Scientist: The target is phosphoribosyl-AMP cyclohydrolase from Burkholderia lata: MNTETNALPAWLDKVRWDDNGLVPVIAQEASTNDVLMFAWMNREALAKTIETQRAVYYSRSRKRLWFKGEESGHVQHVHEVRLDCDEDVVLLKVEQVSGIACHTGRHSCFFQKFEGTVDNGDWVAVEPVLKDPEHIYK

The starting minibinder is: SPEEEDEEDVLEIGYLAEQELRSKGLSKKEAKWHAKNMKESMRSLARVARRNGKNRAETRAALAELAEEQATTIIAYKIRKDLEEKYLGIPHHQ

Computed backbone of the complex, before any changes:
């Protein structure tokens, strides 16, 4: 009956899932090595990612699987899945359809750069909005 | 004032970036939209630069660098999008 649980493939158990059953995930553009975004996966998300060769994350705020780009068309085709040396971070090497990974319409979610000193610095947006975010989900 | 100096430089750099974008094939509407967003980024950078003791020339150099990097990214994206549309929907080879 419950054959799809944690008794499934042994490779899932290699990952050091946190107390909430999640692992942090970095998505990197395979062609450029640009870091695109940071997210989480549970066991089901990681298994689905391998099965489909598309990035599937776990939304902590919505407490459900997040099939990246399913509604916008900005899917991430997975070329590689890697596990870090402590086995507690997953790296995805992806082809980002459209080149836009961020809901803000930018290439990367890491578009704010710290400028200045600790006492006088601030965050400055250094990457452009490539597509109007109001038009991403049409 | 430093604020007036920086706003003058933001407007000038933004206008030059807008012209560059149009020369690379962006429409008048697209170029203006991008230039508007660039100017907002430049205003933010200018405030931080001045707060950290940069003079006008140092601030302007940082603004110009930011605008050029953004323009380069925008142009690369347009080229990529144009090629993808051609590849997927229209039999163009150029």
């Amino acid at each position: 009956m419950n054959t799809e649980t944690n008794a499934l493939p042994a490779w899932l158990d290699k990952v050091r899932w946190d107390d909430n059953g999640l692992v942090p995930v970095i998505a990197q553009e395979a062609s450029t090595n640009d870091v695109l975004m940071f997210a989480w996966m549970n066991r089901e998300a990681l298994a689905k990612t391998i099965e489909t060769q598309r990035a599937v994350y776990y939304s902590r705020s919505r407490k459900r699987l997040w099939f990246k780009g399913e509604e916008s068309g900005h899917v991430q085709h997975v070329h590689e899945v890697r596990l870090d040396c402590d086995e507690d971070v997953v790296l995805l090497k992806v082809e980002q359809v459209s080149g836009i990974a961020c809901h803000t319409g930018r290439h990367s979610c890491f578009f704010q750069k710290f400028e200045g000193t600790v006492d006088n610095g601030d965050w400055v947006a250094v990457e452009p909005v490539l597509k109007d975010p109001e038009h991403i989900y049409k | 004032s430093p604020e007036e100096e920086d706003e003058e430089d933001v407007l000038e750099i933004g206008y030059l970036a807008e012209q560059e974008l149009r020369s690379k094939g962006l429409s008048k509407k697209e170029a203006k939209w991008h230039a508007k967003n660039m100017k907002e980024s430049m205003r933010s950078l200018a405030r931080v630069a001045r707060r950290n003791g940069k003079n006008r020339a140092e601030t302007r150099a940082a603004l110009a660098e930011l605008a050029e990097e953004q323009a380069t990214t925008i142009i690369a994206y347009k080229i990529r999008k144009d090629l993808e549309e051609k590849y997927l929907g229209i039999p163009h080879h150029q």

Colleague: Every structure and binding outcome here is computed, and none is measured.

Scientist: The first step is N37F/T73M. Binder N37 grazes target V129, and T73 rests on target P128. What happens?

Colleague: Predicted binding is about the same, so the starting design remains the incumbent, our best so far. F37 settles against target V129, and M73 covers target E127 and P128, but this extra nonpolar contact apparently adds little.

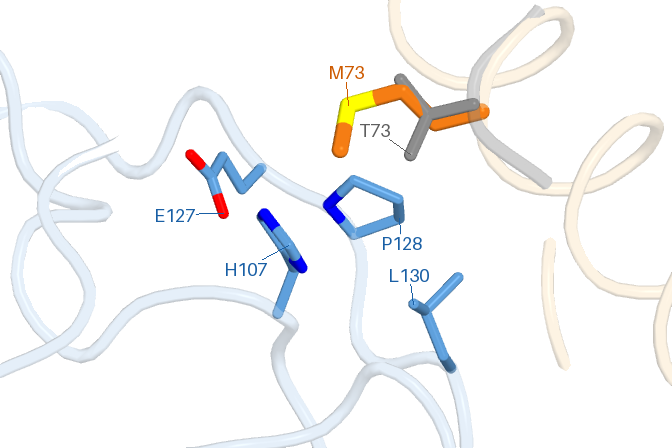
T73M beside target H107, E127, P128 and L130, with the old side chain gray, the new one orange and target residues blue. Each close-up shows one of several predicted models, with close polar atoms joined by dashes; the text counts only contacts that most of the models share.

Scientist: What about E20K/S23A, in the binder's first helix? Neither original residue keeps in contact with the target.

Colleague: The modelled interface is essentially unchanged, and the incumbent stays. Neither replacement engages the target, which probably explains why even a charge reversal is tolerated.

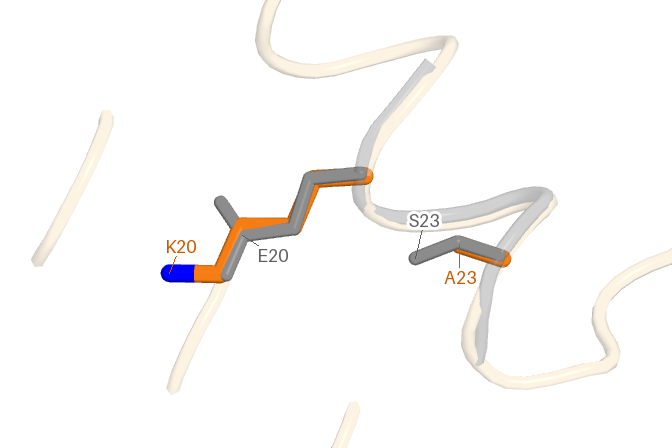
E20K/S23A, with no target residue near enough to be drawn.

Scientist: In the second helix, S44 skims target W123 and V124, while V48 lies against target E115, G121 and D122. How does S44Y/V48E fare?

Colleague: It is predicted to bind worse and is dropped. No reliable bound arrangement emerges, so the new contacts are unknown. Glutamate might be repelled by the target's acidic E115 and D122, though the tyrosine could contribute too.

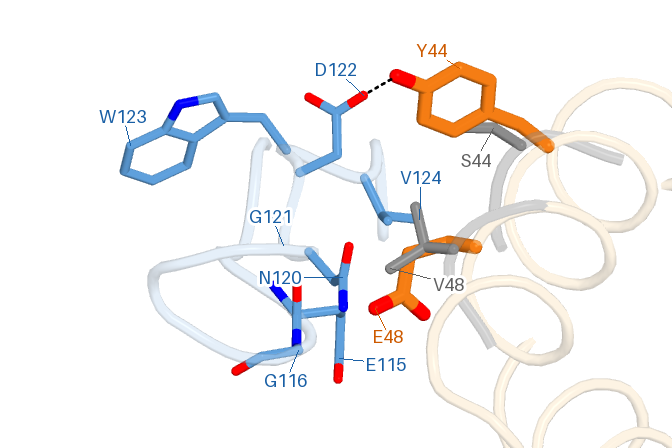
S44Y/V48E with target E115, G116, N120 and G121 through V124.

Scientist: Next is N55S/Q70N. Loop residue N55 has no lasting target partner, and Q70, in the third helix, touches target V126 and P128.

Colleague: The modelled interface improves slightly, making this the incumbent. N70 still touches target P128 and adds a hydrogen bond to the V126 backbone, while S55 stays unengaged. The shorter amide may fit better, but its effect is not isolated.

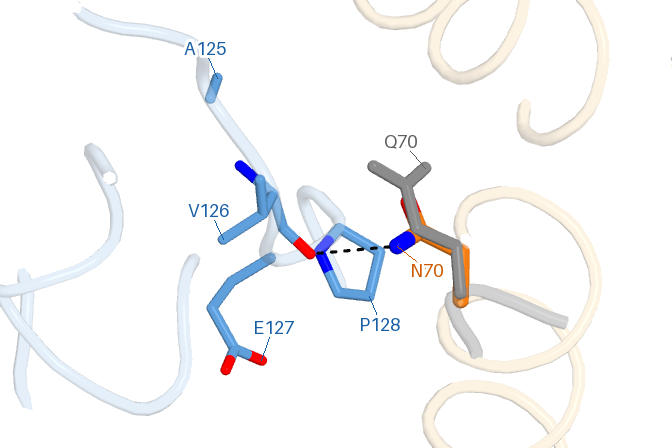
Q70N with target A125, V126, E127 and P128.

Scientist: And H34Y/S41Q/T73R? Binder H34 leans on target L130, S41 hydrogen-bonds to the backbone of target A125, and T73 meets target P128.

Colleague: Together they are predicted to improve binding, and all are carried forward. R73 forms salt bridges with target D34 and E127, hydrogen-bonds to H107, and lies along H107, P128 and L130. Y34 adds a hydrogen bond to the target's L130 backbone. Q41 retains the bond to target A125 and also nestles against it, although binder N70 loses its backbone bond. Arginine's reach and charge plausibly suit this acidic spot, but no single replacement can take the credit.

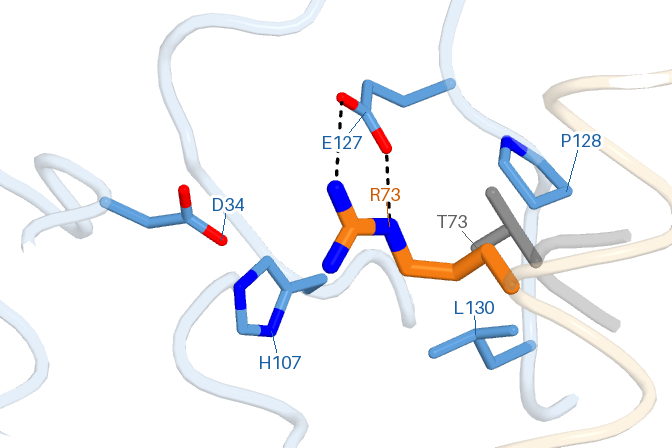
T73R among target D34, H107, E127, P128 and L130.

Scientist: Q41S/T72I restores serine where Q41 contacts target A125, and replaces T72, which has no steady partner. What follows?

Colleague: There is little predicted difference, so the incumbent holds. S41 makes the same backbone bond, and I72 finds no partner. Binder N70 regains its bond, while salt bridges to target D122 and D34 disappear. Glutamine's extra length seems dispensable.

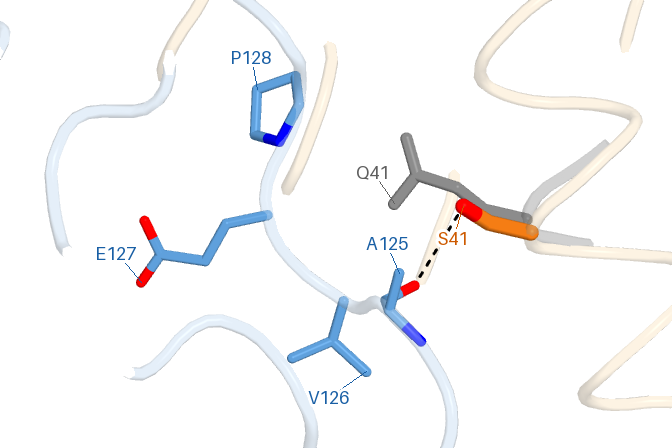
Q41S near target A125, V126, E127 and P128.

Scientist: How about S44W/R73Y? S44 only brushes target W123 and V124, whereas R73 has that network around target D34, H107 and E127.

Colleague: Predicted binding stays about level, and neither is kept. W44 lies against target D122 and V124 and hydrogen-bonds to the W123 backbone. Y73 gives up the salt bridges but hydrogen-bonds to target E127 and touches P128. Gains may offset losses. Position 44 can evidently hold a large ring, which casts more suspicion on V48E in the earlier pair.

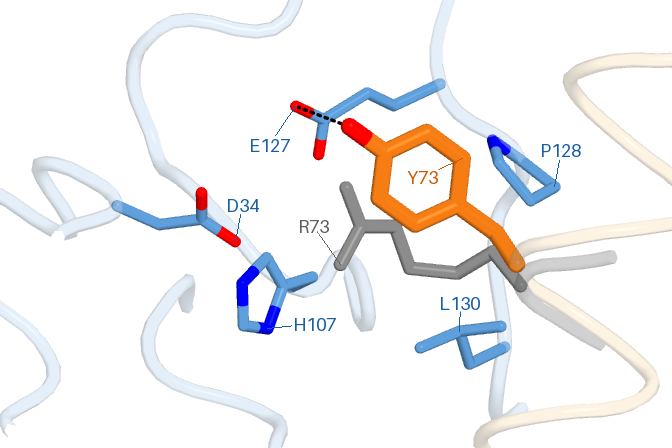
R73Y with target D34, H107, E127, P128 and L130.

Scientist: Consider R51S/N70W. Binder R51 hydrogen-bonds to the backbone of target N120 and G121 and pairs with D122. N70 sits on target P128.

Colleague: The modelled interface deteriorates, so the pair is discarded. S51 retains only the bond to target N120. W70 spreads over target V126 through P128 and bonds to the V126 backbone, but binder Q41 loses its bond to target A125, and binder L66 leaves target V126. Losing arginine's grip, crowding by tryptophan, or both could be responsible.

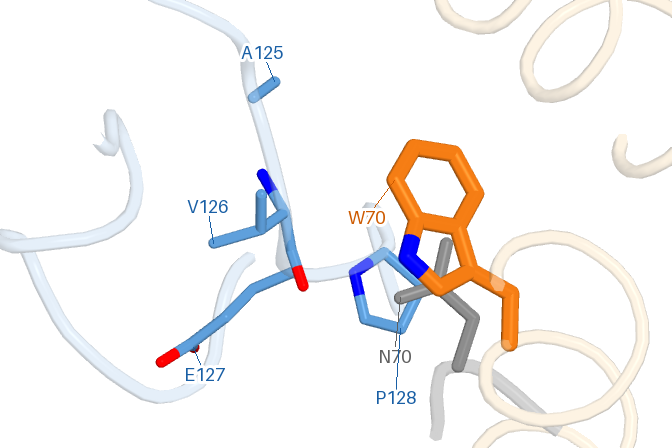
N70W beside target A125, V126, E127 and P128.

Scientist: What does N70Y/R80I/E84N do? N70 touches target P128, R80 bonds to the backbone of target Q96 and rests on S98, and binder E84 grazes that same serine.

Colleague: It is predicted to bind far worse, and the incumbent stays. Neither I80 nor N84 holds the target. Y70 bonds to the backbone of target A125 and E127, yet binder Q41 and L66 lose the same contacts as with tryptophan, and R73 loses its bridge to target D34. A ring at 70 may disturb its neighbours, compounding the loss of R80.

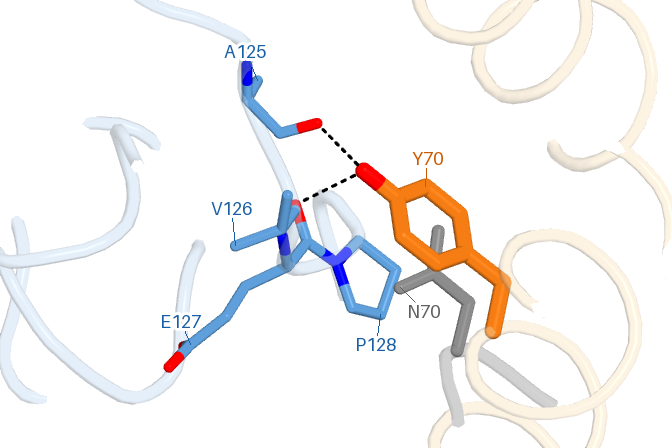
N70Y beside target A125, V126, E127 and P128.

Scientist: Then comes K81L/D82E, in the third helix. Neither K81 nor D82 contacts the target consistently.

Colleague: The modelled interface improves greatly, and this becomes the incumbent. L81 rests against target S98, while binder E84 and I90 both gain contact with target V97. E82 has no regular partner. Leucine may help seat this end of the binder against the target loop, although the two replacements are not separated.

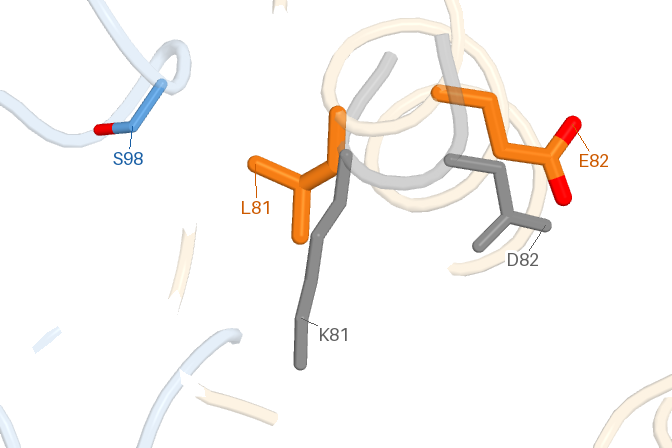
K81L/D82E with target S98.

Scientist: What of W33A/R80Q/H92Q? W33 covers target V129 and D132. R80 now has a salt bridge to target E29, alongside contacts with Q96, S98 and G99. Binder loop residue H92 touches target S98.

Colleague: These replacements are predicted to impair binding and are not kept. A33 and Q92 lose hold of the target. Q80 preserves the contacts with target Q96 and S98, but being neutral, it cannot form the salt bridge. Any of these losses could matter.

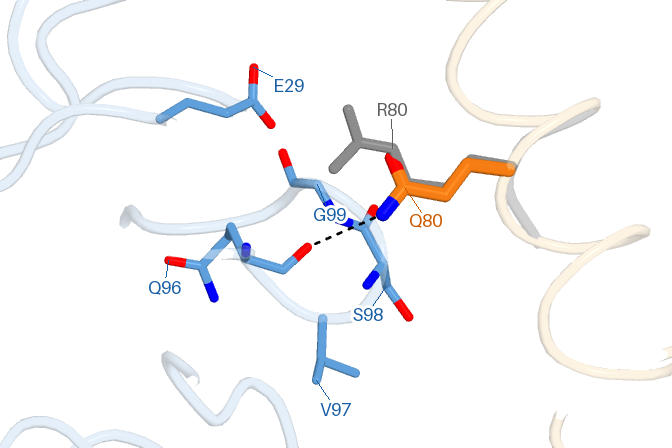
R80Q with target E29 and Q96 through G99.

Scientist: In E8R/Q41M/A71L, only Q41 starts with a steady partner, target A125. How does that step go?

Colleague: Predicted binding hardly moves, leaving the incumbent in place. M41 trades the hydrogen bond for contact along target A125, V126 and E127, perhaps an even exchange. R8 and L71 stay out of the interface.

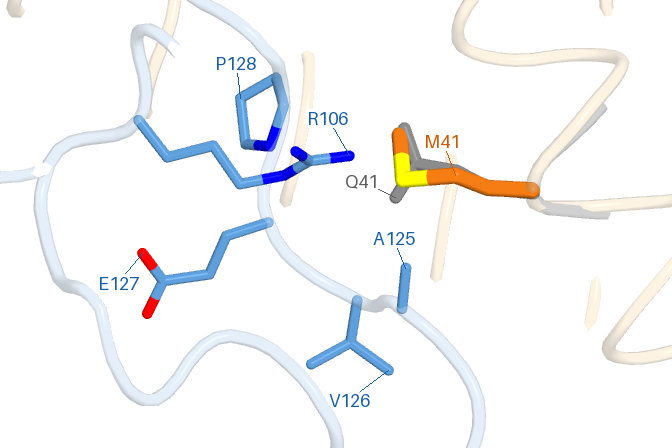
Q41M with target R106 and A125 through P128.

Scientist: And I74V/I90W? Binder I74 sits against target P128, and I90, in a loop, against target V97.

Colleague: That design is predicted to bind worse and is set aside. V74 still meets target P128, and W90 reaches target H77 as well as V97, while binder Q41 lies less snugly on target A125. The contacts do not clearly explain the decline.

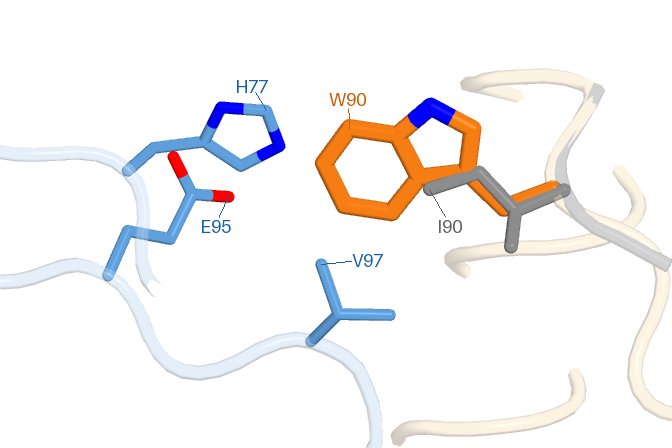
I90W near target H77, E95 and V97.

Scientist: I90L/H92Q changes the binder loop residues touching target V97 and S98, respectively. What is the result?

Colleague: The modelled interface deteriorates, so the incumbent stands. L90 only skims target V97, Q92 has no stable contact, and binder E84 also comes away from target V97. Isoleucine's shape or histidine's ring may help secure this region.

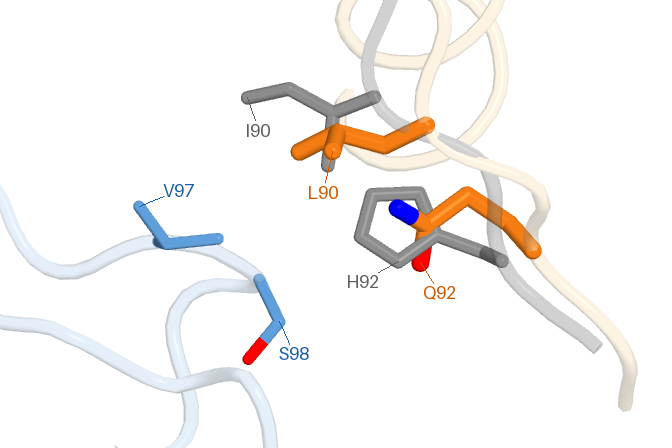
I90L/H92Q with target V97 and S98.

Scientist: How does N52Y/L66M compare? N52 touches target G116 and hydrogen-bonds with T117 and N120, while binder L66 lies on target V126.

Colleague: It is predicted to bind about equally well and is not adopted. Y52 exchanges those hydrogen bonds for one to target E115 and lies against E115, G116 and N120. M66 still covers target V126. Both positions seem to accept alternative ways of making contact.

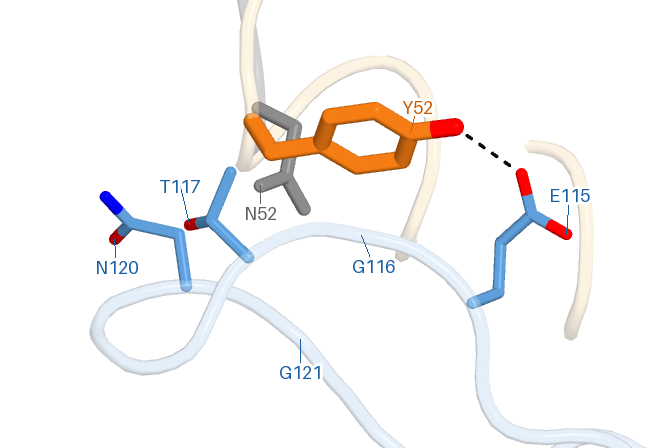
N52Y with target E115, G116, T117, N120 and G121.

Scientist: Which design is best overall?

Colleague: The one carrying H34Y/S41Q/N55S/Q70N/T73R/K81L/D82E. It has a confidently modelled interface and is predicted to bind far better than the start: SPEEEDEEDVLEIGYLAEQELRSKGLSKKEAKWYAKNMKEQMRSLARVARRNGKSRAETRAALAELAEENATRIIAYKIRLELEEKYLGIPHHQ

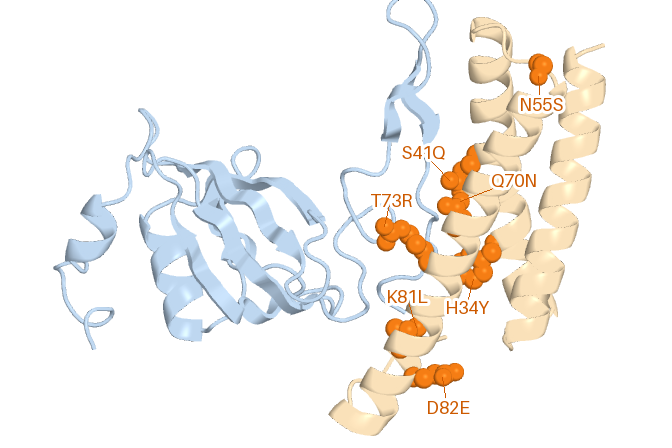
The final complex, with the target pale blue, the binder pale orange and side chains that differ from the start as orange spheres.

Scientist: So what does this target want from a binder?

Colleague: The predictions favor two helices following the target from E115 to D132, with a further hold around its V97 and S98. There they favor binder L81, introduced with E82, together with E84, I90 and H92. Arginines at binder positions 51, 73 and 80 meet the target's acidic groups, although tyrosine at 73 is tolerated alongside W44. Aromatic W33, Y34 and Y77 and aliphatic L45, V48, L66 and I74 supply the binder's nonpolar contact. A compact amide suits position 70, while 41 and 52 allow more variety.

Since the replacements come in groups, individual blame is uncertain. The predictions disfavor combinations that put an acid at binder position 48 or a large ring at 70, remove R51 or R80, trim W33 or I74, or replace I90 or H92.